User: The target is Activator of Hsp90 ATPase homologue 1/2-like C-terminal domain-containing protein.

Target sequence: MDLRFDFYIGATPEQVWHALTSDEGVKSTFFGCTIRSTFQVGDEMAYVGPGKAGDDTVHVYGKILQFEPHHIFSFTEHPGPAYYENHAELQSRVTITLEPVGGCTKLTLIQDQWTENHPSHASASNNWPMMLSSIKTYAETGKTLDFGF

Starting minibinder: KTIPELLQDLKDLADKVEREGGYEPYQLFIYFMDRLSALQQLAPEMTPEHYAEQQSYVDRVLAYIKRRQQ

The predicted pose of the binder on its target:
């Protein structure tokens, strides 16, 4: 079943985009990770960050499907090798769109095209509200939510 | 997975963080949330004894998280 989340953020599309894609924004909202990619359609992307012994670890990887600054960021998504032996067979598509609405930005996240019986589907429905709330807080204030992890 | 198997997975997580000093932040987040979300999907079949067991393991993981923040 497709997942959809709609958030209204008291910041510009440019500020929300910074939170979603910049090294500073991603580090602040995604457990110290950054996105390693050229951001060109068809190219690889990975969320890379703290792993065992402090080494950079691939936590999420896939391919860029759309990258239109301040508007749409879409990629295929696999859990990193550390999470499942069959990680390469486990896929979904994440699509984030930004739309100005008055003085706010509406962020819509859709996660679809799930591999059948994908083990992360249930947790994704709980995890995205936490992560998107952190992105909203960062875009509005420069600070993040501390969930303790 | 069944409820006993998921509770065992959550116990294993609690045991590992206490014994080995745990996981990196994102990894811990994912493992914790995966186990809780799977149990949440089975909520209609959960008994009070299942919830007590779940809470016991959750408390142990949360205690580790709190210690790490120090």
């Amino acid at each position: 079943m497709d997942l959809r989340f709609d958030f209204y953020i008291g910041a510009t599309p440019e500020q929300v985009w910074h939170a979603l894609t910049s090294d500073e924004g991603v580090k602040s909202t995604f457990f110290g990770c950054t996105i390693r990619s050229t951001f060109q359609v068809g190219d690889e992307m990975a969320y890379v960050g703290p792993g065992k012994a402090g080494d950079d670890t691939v936590h999420v990887y896939g391919k860029i499907l759309q990258f239109e600054p301040h508007h749409i960021f879409s990629f295929t998504e696999h859990p990193g090798p550390a999470y499942y032996e069959n990680h390469a067979e486990l896929q979904s598509r994440v699509t984030i769109t930004l739309e100005p609405v008055g003085g706010c930005t509406k962020l819509t996240l859709i996660q679809d095209q799930w591999t059948e019986n994908h083990p992360s589907h249930a947790s994704a429905s709980n995890n995205w509200p936490m992560m998107l709330s952190s992105i909203k807080t960062y875009a509005e204030t420069g600070k993040t939510l501390d969930f303790g992890f | 997975k069944t409820i006993p198997e998921l509770l065992q997975d959550l116990k294993d997580l609690a045991d590992k963080v206490e014994r080995e000093g745990g996981y990196e932040p994102y990894q811990l987040f994912i493992y914790f949330m995966d186990r809780l979300s799977a149990l949440q999907q089975l909520a209609p079949e959960m008994t009070p004894e299942h919830y007590a067991e779940q809470q016991s393991y959750v408390d142990r993981v949360l205690a580790y998280i709190k210690r790490r923040q120090q």

Model: All structures and outcomes here are computed predictions, not measurements, and real binding may differ.

User: What does Q69V do? The binder's Gln69, in helix 3, only grazes target Asp146 and Gly148.

Model: Predicted binding is far weaker, and the design cannot be placed reliably on the target. Such faint contacts do not explain so large a loss, though the site may need a long polar side chain. Gln69 stays.

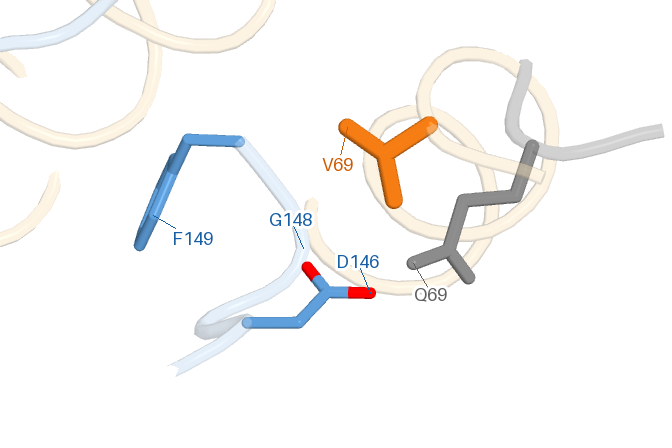
Q69V overlaid on the parent's pose near target Asp146, Gly148 and Phe149, with the old side chain gray, the new one orange and target residues blue. Only one of the repeated predictions is pictured each time, with dashes for its possible hydrogen bonds; the text follows the consensus of the predictions, so the two can differ.

User: And F29I? In helix 2, Phe29 lies against target Phe31, Asn127, Met130, Met131 and Phe149.

Model: This design is expected to be a weaker binder and is set aside. Its placement is uncertain, but isoleucine probably cannot span this largely hydrophobic patch as the ring does.

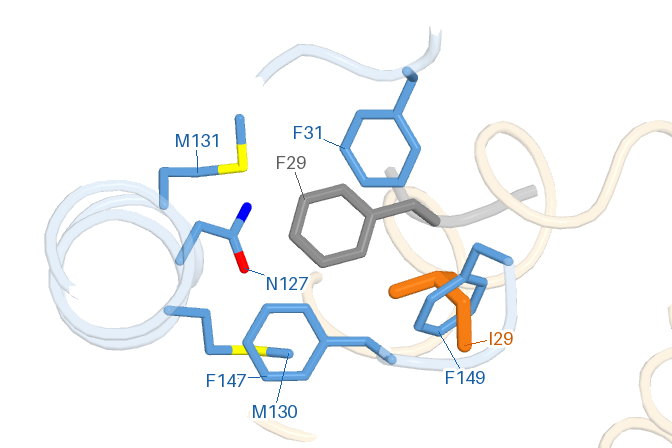
F29I overlaid on the parent's pose, with target Phe31, Met130, Met131 and Phe149.

User: What about L28W, at the neighboring leucine that touches target Phe149?

Model: Predicted binding is weaker, so Leu28 remains. Tryptophan finds no lasting contact, and binder Tyr26, Phe32 and Met33 lose target Tyr83, Phe149 and Met130, respectively. Despite new contacts elsewhere, its bulk may unseat the helix.

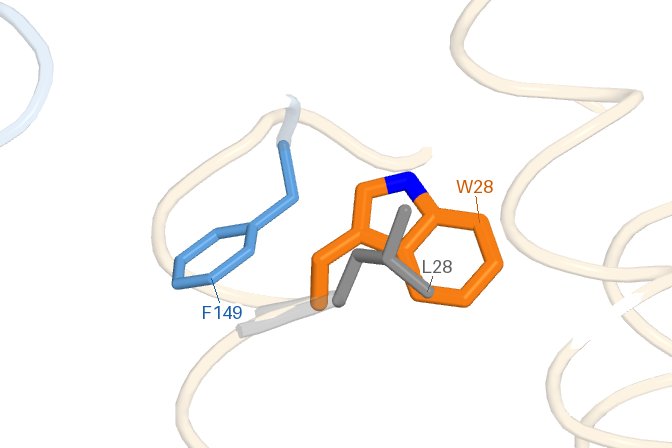
L28W beside target Phe149.

User: Ser37 in helix 2 meets target Ala122 and Ser123 and hydrogen-bonds to Asn126. How does S37V fare?

Model: A much weaker binder is expected, with no dependable binding geometry. Valine has no hydroxyl to offer target Asn126, which is a plausible cause. The parent keeps serine.

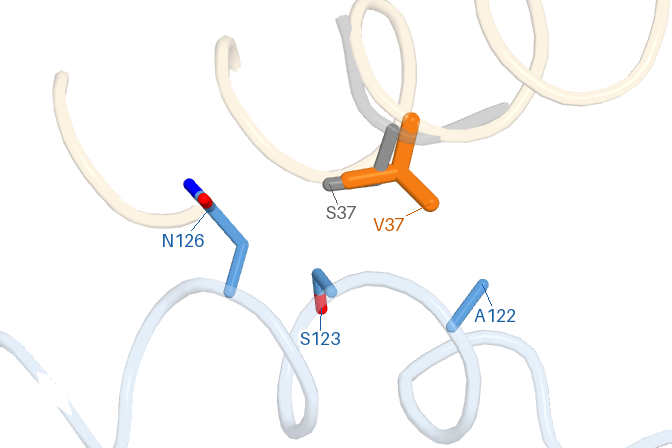
S37V with target Ala122, Ser123 and Asn126.

User: What happens with E24G, at a loop residue resting on target Pro50 and Gly51?

Model: Predicted binding is stronger, and this design becomes the parent. Glycine hardly reaches those residues, but binder Glu20 gains a salt bridge to target Lys52, and binder Tyr26 reaches target Val60. Some contacts with target Gly148 and Phe149 lapse. Removing the acidic side chain may let the loop settle more favorably.

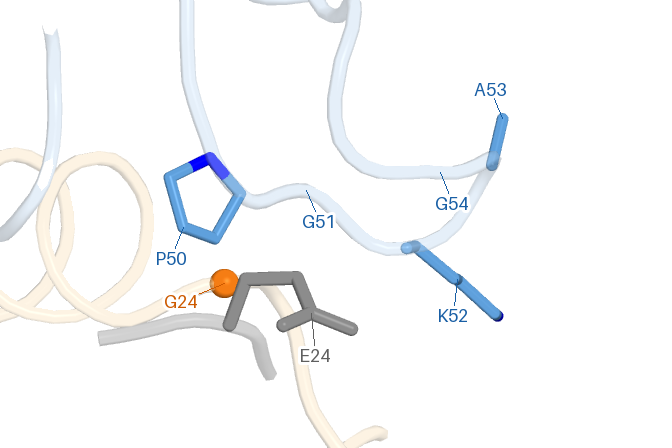
E24G near target Pro50, Gly51 and Lys52.

User: In this parent, Gln69 just brushes target Gly148 and Phe149. What does Q69R do?

Model: The design is expected to be a stronger binder, so the replacement is carried forward. Arginine lies against target Gly148 and forms a salt bridge with Asp146. Its reach and positive charge probably account for the gain, and valine offers neither.

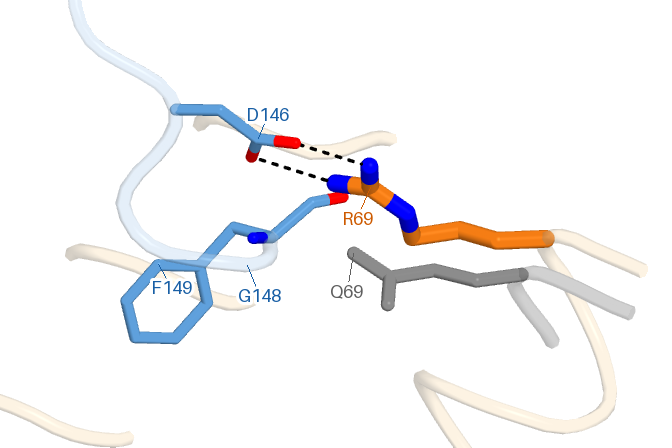
Q69R with target Asp146, Gly148 and Phe149.

User: What about F32V with I65A? Both old residues, in helices 2 and 3, contact target Phe149.

Model: Together they give stronger predicted binding and a new parent. Both smaller side chains still touch Phe149. Binder Leu28, Met33 and Leu62 pick up target Phe149, Met130 and Gly148, respectively, though some contacts elsewhere go. Less bulk may allow a closer fit, but neither replacement can be credited alone.

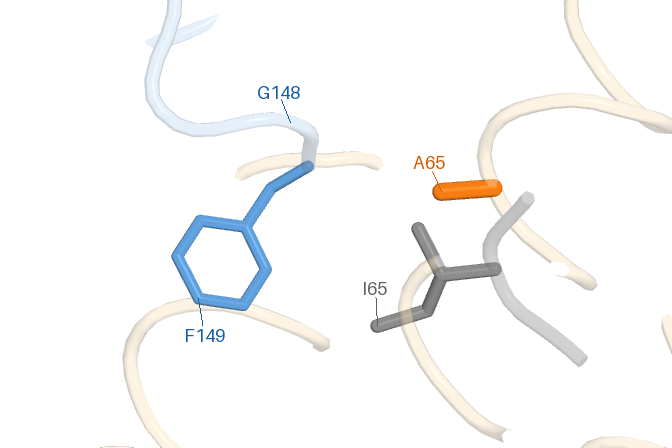
I65A beside target Gly148 and Phe149.

User: Gln27 in helix 2 touches target Gly51, His59 and Tyr83 and hydrogen-bonds to the Lys52 backbone. How does Q27Y compare?

Model: It is expected to be a weaker binder, and Gln27 stays. Tyrosine leans on target Lys52 and Tyr83 but lacks the backbone bond, and binder Glu20, Gly21 and Gly22 lose their polar links to Lys52. The ring probably disrupts that network.

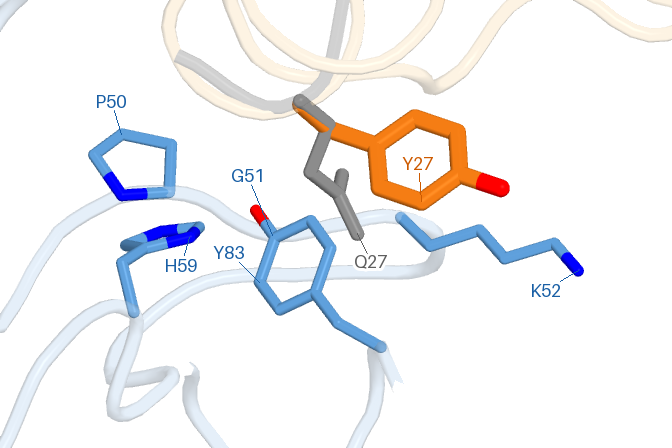
Q27Y with target Gly51, Lys52, His59 and Tyr83.

User: And Y26L with V32Y, both in helix 2? Tyr26 sits among target Phe30, Phe31, His59, Val60 and Tyr83, while binder Val32 meets target Phe149.

Model: Predicted binding weakens, and neither is kept. Leucine gains target Cys33 but loses Val60 and Tyr83, while the new tyrosine still touches Phe149. Binder Gln27 also loses contacts. A less well filled pocket at 26 or crowding at 32 could be responsible.

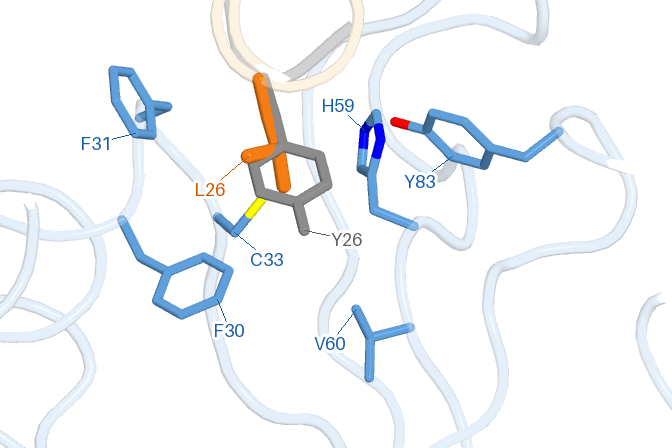
Y26L among target Phe30, Phe31, Cys33, His59, Val60 and Tyr83.

User: What of L28I with S37T? The leucine touches target Phe149, and the serine meets target Ser123 and bonds to Asn126.

Model: Predicted binding is about the same, so the parent stands. Isoleucine keeps its contact, while threonine preserves the hydrogen bond and adds target Ala122. Threonine is shaped much like valine, which suggests that the hydroxyl is what matters at 37.

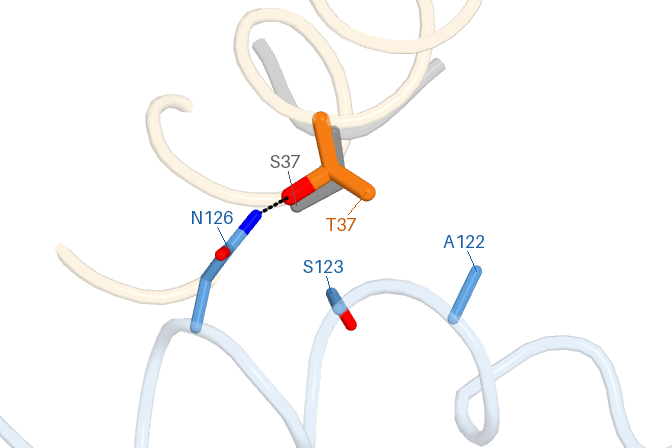
S37T with target Ala122, Ser123 and Asn126.

User: Asp34 in helix 2 hydrogen-bonds to target Ser123. What does D34N do?

Model: It leaves predicted binding essentially unchanged and is not adopted. Asparagine bonds to both Ser123 and Tyr84 of the target, so the negative charge seems dispensable.

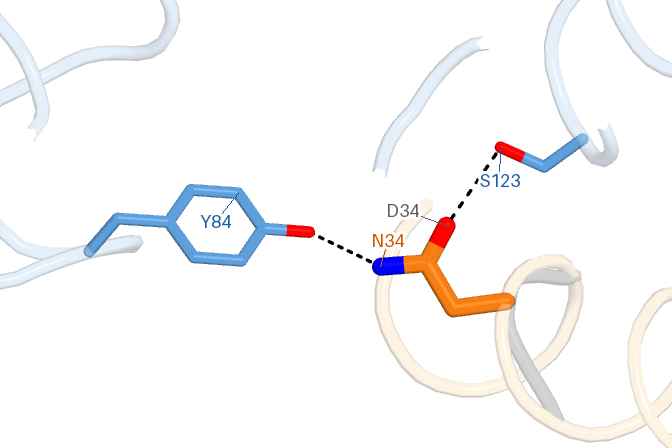
D34N with target Tyr84 and Ser123.

User: How about A65S, where the alanine rests on target Phe149?

Model: The design is expected to bind about as well as the parent, which keeps Ala65. Serine adds hydrogen bonds to the backbone of target Gly148 and Phe149, but lost contacts at binder Gln27 may offset them.

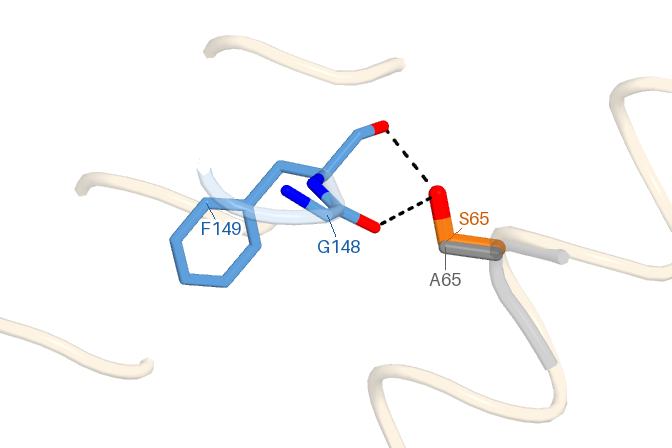
A65S beside target Gly148 and Phe149.

User: And L28V, again at the leucine against target Phe149?

Model: Predicted binding holds level, and Leu28 stays. Valine scarcely reaches Phe149, suggesting that this contact contributes little and that excess bulk is the greater risk here.

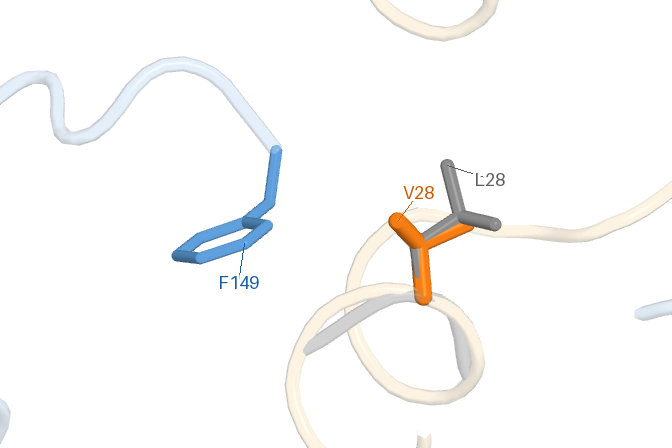
L28V beside target Phe149.

User: Arg68 in helix 3 hydrogen-bonds to the backbone of target Phe149. What follows from R68A?

Model: No real change in binding is predicted, and the parent is retained. Alanine makes no stable contact, but binder Arg69 now bonds to that backbone and may compensate.

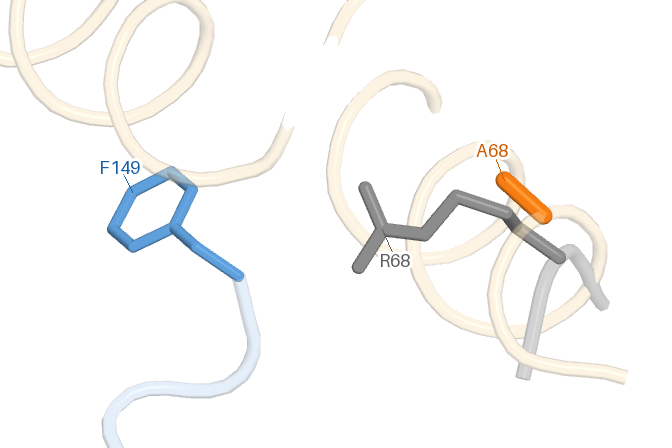
R68A near target Phe149.

User: What about L62Q, at a helix 3 residue lying against target Gly148 and Phe149?

Model: A comparable binder is expected, so Leu62 remains. Glutamine keeps both contacts and bonds to the backbone of target Phe147, while binder Gln27 and Arg69 lose bonds to the target backbone. The changes may cancel.

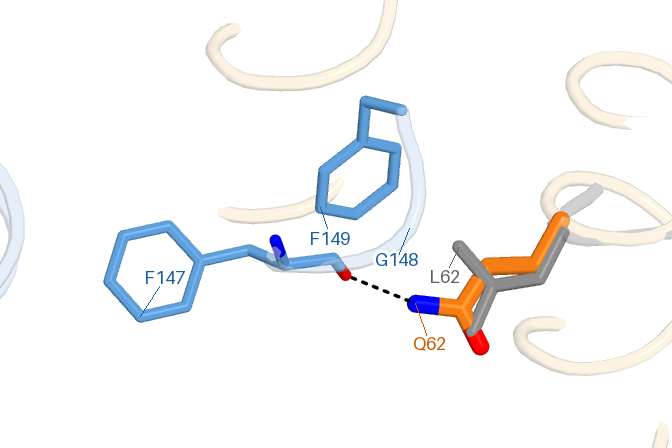
L62Q with target Phe147, Gly148 and Phe149.

User: The loop's Gly24 only skims target Pro50 and Gly51. How does G24R fare?

Model: Predicted binding is much the same, and glycine stays. Arginine contacts both and forms a salt bridge with target Asp55, while binder Gly22 and Tyr26 lose target Lys52 and Val60, respectively. Since a long side chain fits, the gain from E24G probably reflects removing the negative charge.

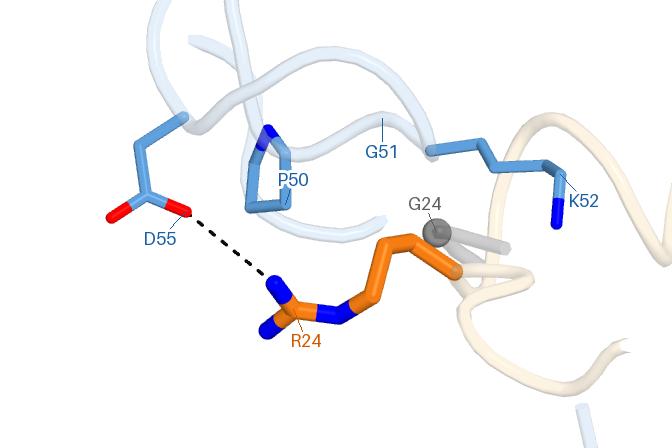
G24R with target Pro50, Gly51, Lys52 and Asp55.

User: Which design is best overall?

Model: The one carrying E24G, F32V, I65A and Q69R, which is expected to be a far stronger binder than the start and has a confidently modelled interface.

Its sequence: KTIPELLQDLKDLADKVEREGGYGPYQLFIYVMDRLSALQQLAPEMTPEHYAEQQSYVDRVLAYAKRRRQ

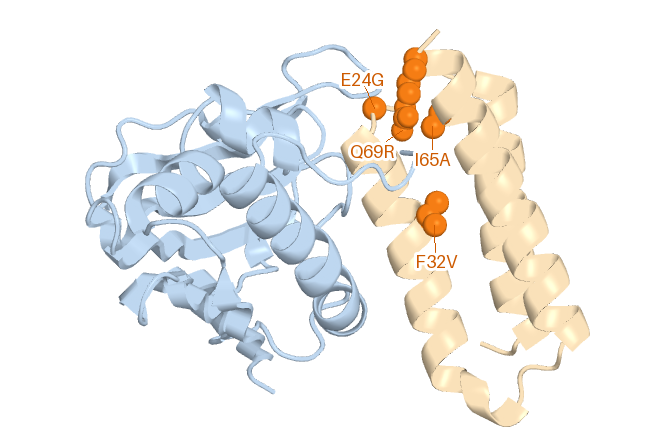
The whole final complex, with the target pale blue, the binder pale orange and side chains that differ from the start as orange spheres.

User: What does this target want from a binder?

Model: The predictions favor an aromatic center on helix 2, with Phe29 against the target's Phe31, Met130, Met131 and Phe149. Binder Tyr26 probably helps too, though it is only replaced as part of a pair.

Around that center they favor specific polar partners: glutamine at 27 for the backbone of target Lys52, a small hydroxyl-bearing residue at 37 for target Asn126, and arginine at 69 for target Asp146. Near target Phe149, they prefer small side chains at 32 and 65, taken together, and a modest aliphatic one at 28. Position 24 accepts glycine or arginine, while 34, 62 and 68 tolerate the replacements tried. An added hydrogen bond does not by itself ensure stronger predicted binding.

They disfavor glutamate at 24, bulky rings at 27 or 28, isoleucine at 29, valine at 37 or 69, and leucine at 26 combined with tyrosine at 32.